# Stepwise replacements in a minibinder against a response regulator receiver domain

The target is a response regulator receiver domain-containing protein from Roseobacteraceae.

Target sequence: MRRILVLDDEALIALDLAGVLEDEGFAVCGPYNSVDDALDAIDAHAPDGAILDVNLGQDKTSAPVADRLGQHDIPFAFLTGYEQIDEKLEERHRDRPRLGKPFDRTRIATLVRGMLGN

Starting binder sequence: MKVDHKKIVRLLVKALAKGFAKFEGDDADELYESLMKEVEEVAKELGASDEEVEFARNIVDMMMKQIKESPDSYEALEEFLDSLKEMQKEAESQ

Predicted structure:
């Protein structure tokens, strides 16, 4: 069973995403709400993929996590909200898949299968 | 061990409803402790695994951080619980 790391600081979004992933046959790594916990999880568990919120609150972004996933060749995608997106994050990872919030099961399934090559 | 998302949602709905009903103040630390206690008690009722309990505790922790930043903690908690109840209905109806 492939494991998908989830990083998002919004509890309902994290819970909803976990439910969709499990319904689609994926295990969930996390969910995590901080860069440090996600980095530790990547190093400890080597997930097969990840879904990252861009903004984690208090002017923090998921950029360090995205960088670490890239270093490990782990595919990942971003979730985006209505808030403005950090242009620096986009430049380094502009070719990564992204999905807007709110999302539904079909869009998440398509995103995850596309990023994992299935 | 796999986590059962339907069980986690049911656990959270019951725990939040019970913890909120017992909460008489506006002290967020007391609310947090009440909710975590209810998670443990409801988890025993539902036969939740250790992994499912940890998942639920993480969700409560994230929710409480969001509520502490809200201008109206009571309203934010009610909206969160209403959203969980809707999620529960969708999961049970397929």
């Amino acid at each position: 069973m492939r494991r998908i790391l989830v990083l998002d600081d919004e509890a309902l979004i994290a819970l909803d995403l976990a439910g969709v992933l499990e319904d689609e046959g994926f295990a969930v790594c996390g969910p995590y709400n901080s860069v440090d916990d996600a980095l530790d999880a990547i190093d400890a568990h080597a997930p097969d993929g990840a879904i990252l919120d861009v903004n984690l609150g208090q002017d923090k972004t998921s950029a360090p996590v995205a960088d670490r996933l890239g270093q490990h060749d782990i595919p990942f995608a971003f979730l985006t909200g209505y808030e403005q997106i950090d242009e620096k994050l986009e430049e380094r990872h502009r070719d990564r898949p992204r999905l807007g919030k709110p999302f539904d099961r079909t869009r998440i399934a398509t995103l995850v299968r596309g990023m994992l090559g299935n | 061990m796999k986590v059962d998302h339907k069980k986690i949602v049911r656990l959270l709905v019951k725990a939040l409803a019970k913890g909120f009903a017992k909460f008489e103040g506006d002290d967020a630390d007391e609310l947090y402790e009440s909710l975590m206690k209810e998670v443990e008690e409801v988890a025993k009722e539902l036969g939740a695994s250790d992994e499912e309990v940890e998942f639920a505790r993480n969700i409560v922790d994230m929710m409480m951080k969001q509520i502490k930043e809200s201008p109206d903690s009571y309203e934010a908690l009610e909206e969160f619980l209403d959203s969980l109840k809707e999620m529960q209905k969708e999961a049970e109806s397929q």

None of these binders has been made or assayed, so every structure and binding effect described here is a prediction.

## 1. M1S

Binder M1, at the N-terminus, has no stable contact with the target. The replacement is predicted to be beneficial, and the variant becomes the running best. S1 only grazes target R3, while binder N58 gains a hydrogen bond to the backbone of target P31. The local contacts do not readily explain the improvement.

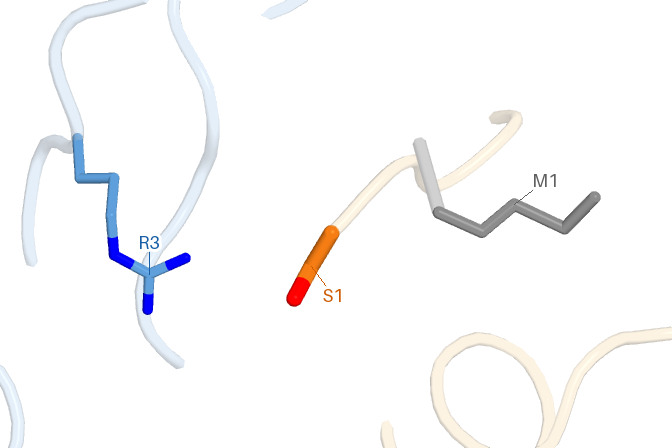
M1S beside target R3, with the old side chain in gray, the new one in orange and target residues in blue, as in all close-ups. Each close-up shows one of several predicted models, with close polar atoms joined by dashes; the description keeps to bonds found in a majority of the models.

## 2. F55M+I59F

In binder helix 3, F55 packs against target L15, A18 and P31, and I59 against L15. The pair is computed to be favorable and is carried forward. M55 lightly touches target A18 and P31, whereas F59 spans A11, L12 and L15. Moving the aromatic ring one turn along the helix may cover this nonpolar patch better, although neither replacement is tested alone.

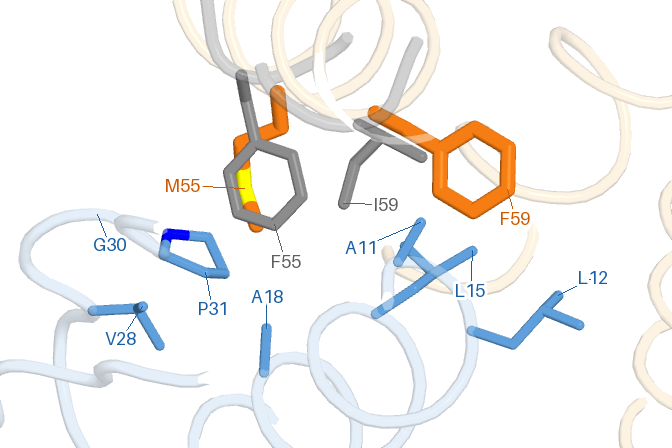
F55M+I59F with target A11, L12, L15, A18 and P31.

## 3. N58I+Q66M

Both original residues are helix 3 amides: N58 hydrogen-bonds to the backbone of target P31, and Q66 to that of A11 while packing against E10. This step is predicted to be strongly deleterious and is discarded. The variant cannot be placed reliably on the target. Nonpolar side chains cannot supply those hydrogen bonds, a plausible cause that could lie at either position.

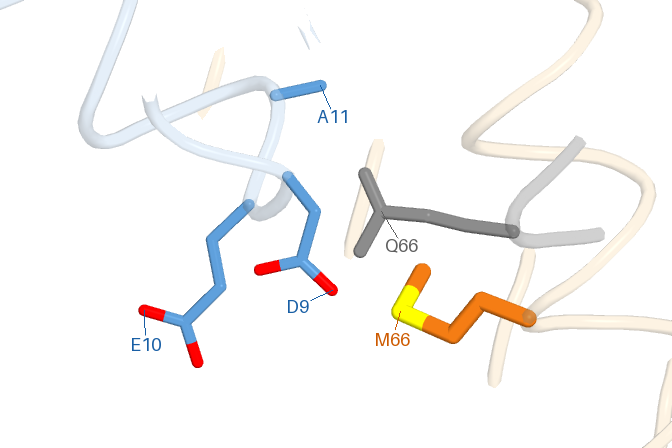
Q66M near target D9, E10 and A11.

## 4. M55F+Q66M+M87I

Binder M55 grazes target A18 and P31, Q66 bonds to the A11 backbone, and M87 in helix 4 rests on L15 and D16. The combination is computed to be highly unfavorable, so the running best stands. F55 recovers its packing on target L15, A18 and P31, but M66 makes no lasting contact and I87 only brushes L12 and L15. Those losses may outweigh the restored packing, with Q66M a suspect shared with step 3.

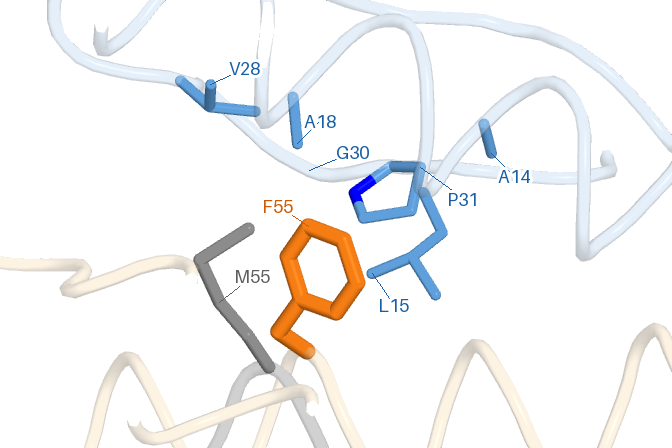
M55F with target L15, A18 and P31.

## 5. H5Y+F59W+M63K

H5 in binder helix 1 lies against target L15 and G19. In helix 3, F59 covers target A11, L12 and L15, and M63 just reaches A11. Together the replacements are predicted to be severely deleterious, and none is kept. No dependable binding mode emerges. Larger rings might crowd the surface around target L15, or lysine might bring a charge into nonpolar surroundings.

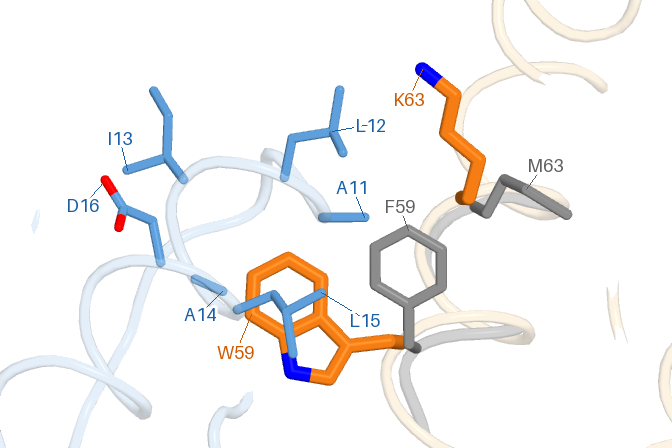
F59W+M63K laid onto the earlier design's pose, near target A11, L12 and L15.

## 6. D61K+M62I+S83K

In helix 3, D61 has no persistent target contact, and M62 packs against target D9, A11 and N33. S83 in helix 4 touches target L12. The set is predicted to be beneficial and gives a new running best.

K61 forms a salt bridge with target D37, I62 extends its position's contacts to E10, P31 and Y32, and K83 stays on L12. The hydrogen bond from binder N58 moves to the backbone of target G30. Charge complementarity with this acidic target and broader loop packing may both contribute.

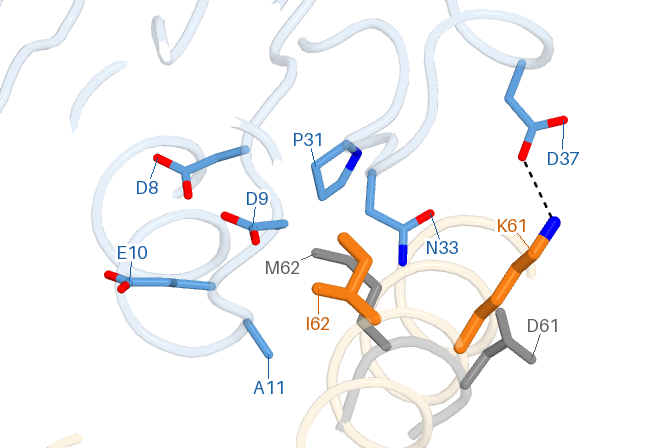
D61K+M62I with target D9, E10, A11, P31, N33 and D37.

## 7. N58D

Binder N58 packs against target G30 and P31 and hydrogen-bonds to the G30 backbone. Despite the similar shape of aspartate, the replacement is computed to be very unfavorable and is dropped. The model finds no convincing placement for the binder. Aspartate lacks the amide's hydrogen-bond donor and adds negative charge beside an acidic target, which together could explain the result.

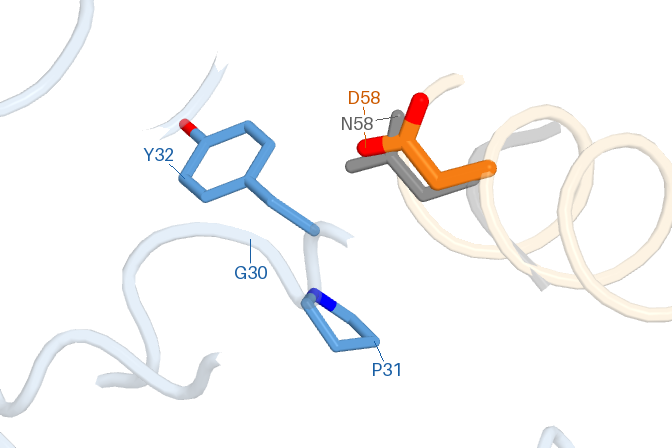
N58D laid onto the earlier design's pose, beside target G30, P31 and Y32.

## 8. H5M

Binder H5 touches target L15 and G19 and hydrogen-bonds to E22. Methionine here is predicted to be beneficial, and it joins the running best. M5 lies along target L15, A18, G19 and E22, and binder M55 now packs against A18. A flexible nonpolar chain probably fits the small residues of this helix face well enough to offset the lost hydrogen bond.

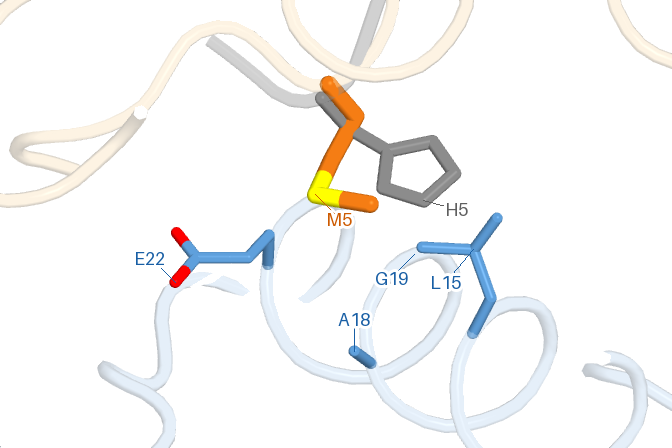
H5M along target L15, A18, G19 and E22.

## 9. F59V

The ring of binder F59 covers target A11, L12 and L15. The replacement is predicted to be neutral, and F59 stays. V59 keeps target L15 and picks up P31, while binder L12 also reaches L15. Such repacking may compensate for the smaller side chain, suggesting that the ring is not essential.

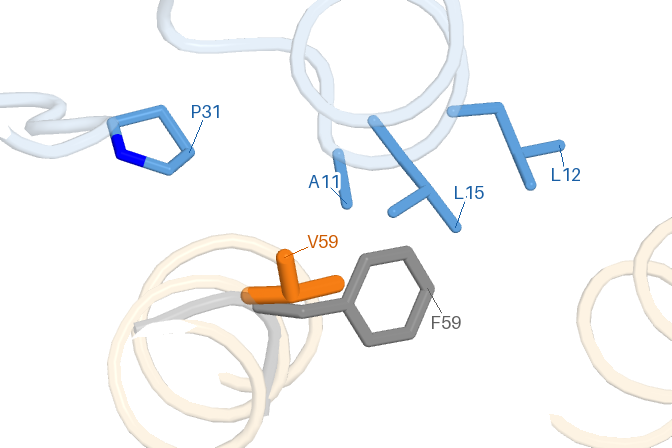
F59V with target A11, L12, L15 and P31.

## 10. K2H+V9K+M36R

K2 in the binder's N-terminal loop grazes target M1, V9 in helix 1 grazes L15, and M36 in helix 2 has no regular target contact. The computed effect is neutral, leaving the running best unchanged. H2 packs against target M1 and A27 and hydrogen-bonds to E22, K9 packs against L15, and R36 stays out of contact. The added contacts may be too peripheral to matter.

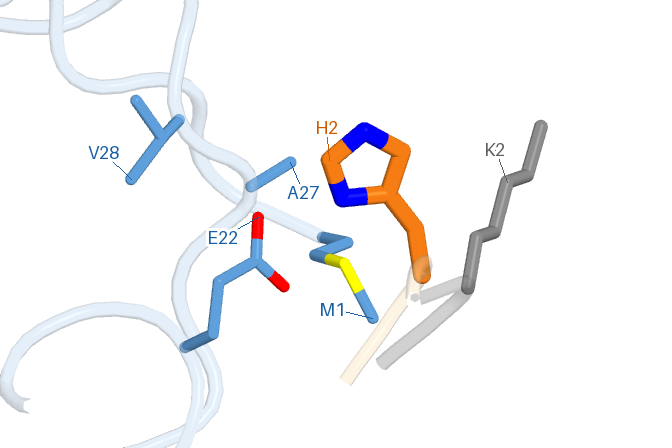
K2H with target M1, E22, A27 and V28.

## 11. K2H+E24K+E69K

Binder K2 again starts in slight contact with target M1. E24, in a binder loop, makes no stable target contact, and E69 in helix 3 hydrogen-bonds to target Q58. This combination is predicted to be neutral and is not retained. H2 repeats its contacts from step 10, K24 remains off the interface, and K69 packs against target Q58 without the hydrogen bond. Added positive charge apparently does not suffice to improve the design.

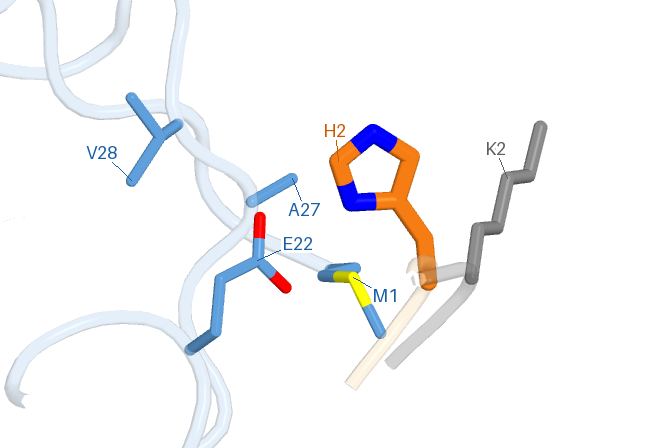
K2H near target M1, E22, A27 and V28.

## 12. S1A+V3T

At the binder's N-terminus, S1 brushes target M1 and E22, and V3 packs against E22. The pair is computed to be unfavorable and is set aside. A1 loses contact, while T3 hydrogen-bonds to target E22. Farther away, binder M55 loosens from target A18, and F59 from A11 and L12. An exposed hydrogen bond may be poor compensation for that packing.

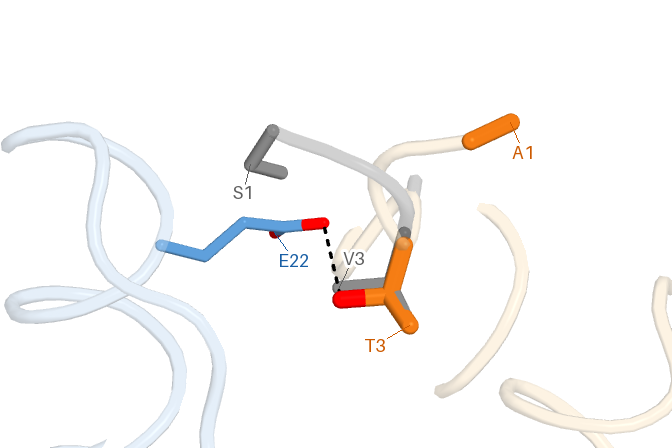
S1A+V3T near target E22, with the old binder laid onto the new pose.

## 13. K2R+F59M

Binder K2 makes marginal contact with target M1, and F59 sits on A11, L12 and L15. The predicted effect is neutral, so neither replacement is adopted. R2 packs against target M1, and M59 against A11, L15 and P31. As in step 9, position 59 seems to accept another nonpolar side chain no larger than phenylalanine.

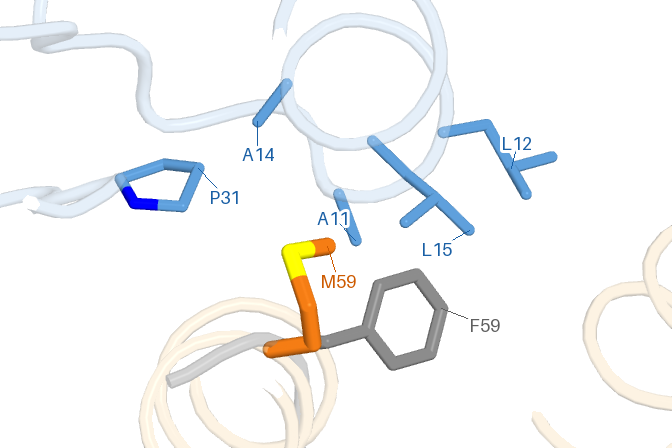
F59M with target A11, L12, L15 and P31.

## 14. N58G

Binder N58 holds the target's G30–P31 loop through packing and its bond to the G30 backbone. Removing the side chain is predicted to be deleterious, and N58 is kept. G58 scarcely reaches target P31. The lost hydrogen bond and glycine's low helix propensity probably both count. The penalty is milder than with aspartate, perhaps because no charge is introduced.

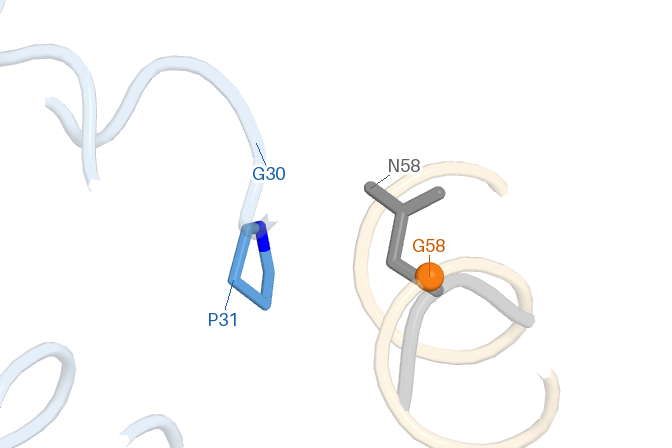
N58G beside target G30 and P31.

## 15. Q66K

Binder Q66 packs against target E10 and hydrogen-bonds to the backbone of A11. Lysine is computed to be strongly unfavorable and is not carried forward. K66 forms a salt bridge with target D9 but gives up the backbone bond, and binder F59 slips off target A11 and L12. Together with the Q66M variants, this suggests that glutamine helps position the binder at the start of the target helix.

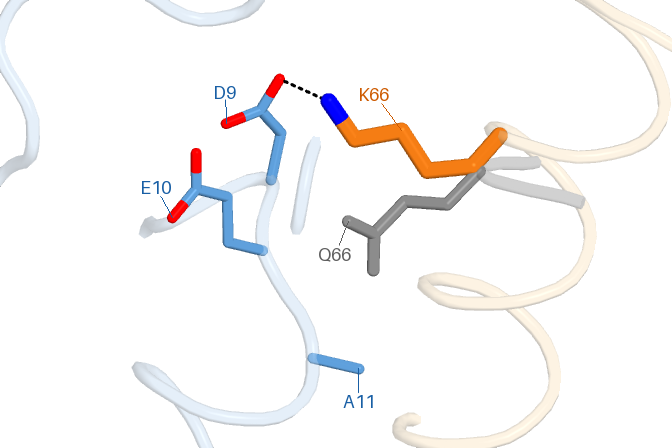
Q66K with target D9, E10 and A11.

## 16. K61D

Binder K61 forms a salt bridge with target D37. Restoring the original aspartate is predicted to be deleterious, so K61 remains. D61 only grazes target N33, and an attractive charge pair gives way to a likely repulsion. This single reversal indicates that lysine at position 61 contributed to the gain in step 6.

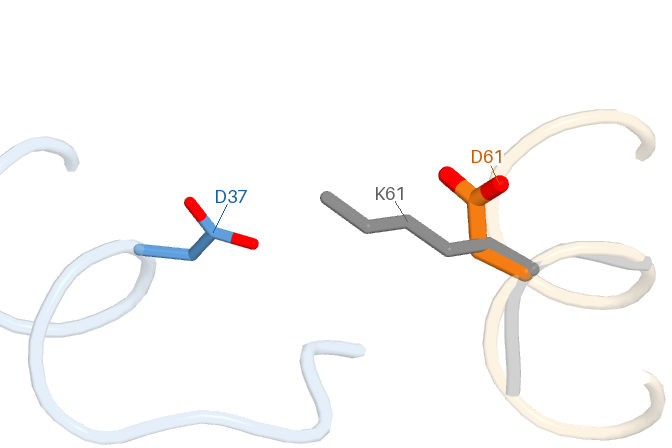
K61D near target D37.

## 17. V9I

V9 in binder helix 1 makes glancing contact with target L15. The replacement is computed to be neutral, and the running best is unchanged. I9 touches target L15 just as lightly, so the extra carbon appears to add no useful packing.

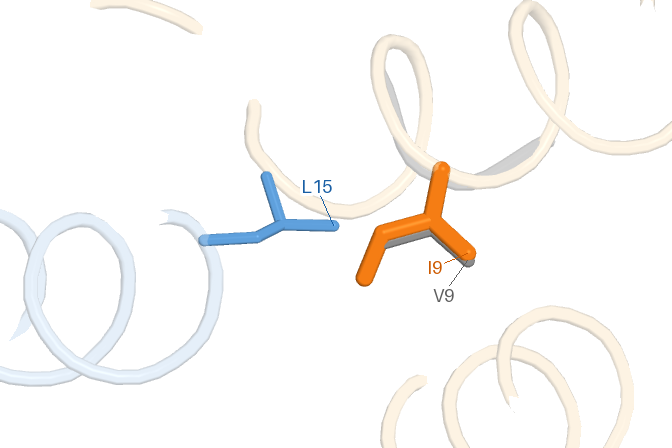
V9I beside target L15.

## Final design and target preferences

The best design is that of step 8, carrying M1S+H5M+F55M+I59F+D61K+M62I+S83K. Its replacements are together predicted to be strongly beneficial relative to the start, and its interface is modelled with confidence.

Final binder sequence: SKVDMKKIVRLLVKALAKGFAKFEGDDADELYESLMKEVEEVAKELGASDEEVEMARNFVKIMMKQIKESPDSYEALEEFLDKLKEMQKEAESQ

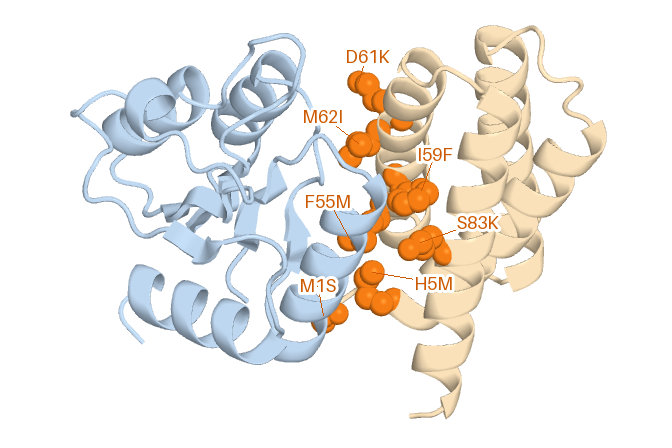
The final complex, with the target in pale blue, the binder in pale orange and side chains that differ from the start as orange spheres.

The predictions favor nonpolar coverage of the target helix bearing A11, L12, L15, A18 and G19. Binder M5, M55 and F59 supply much of it, while F80, K83 and L84 pack against target L12 and M87 against L15. Methionine is preferred to histidine at binder position 5, and position 59 tolerates phenylalanine, valine or methionine. Binder I62 packs against the adjoining target loops.

Around this patch, the predictions favor neutral amides at binder positions 58 and 66, bonded to the backbones of target G30 and A11, and a positive charge at 61, facing target D37.

They argue against replacing either amide, even to gain a salt bridge, and against aspartate at binder position 58 or 61. Larger rings at binder positions 5 and 59 also warrant caution, although they appear only together and alongside M63K. Additional contacts from binder positions 2 and 9 bring no evident predicted benefit.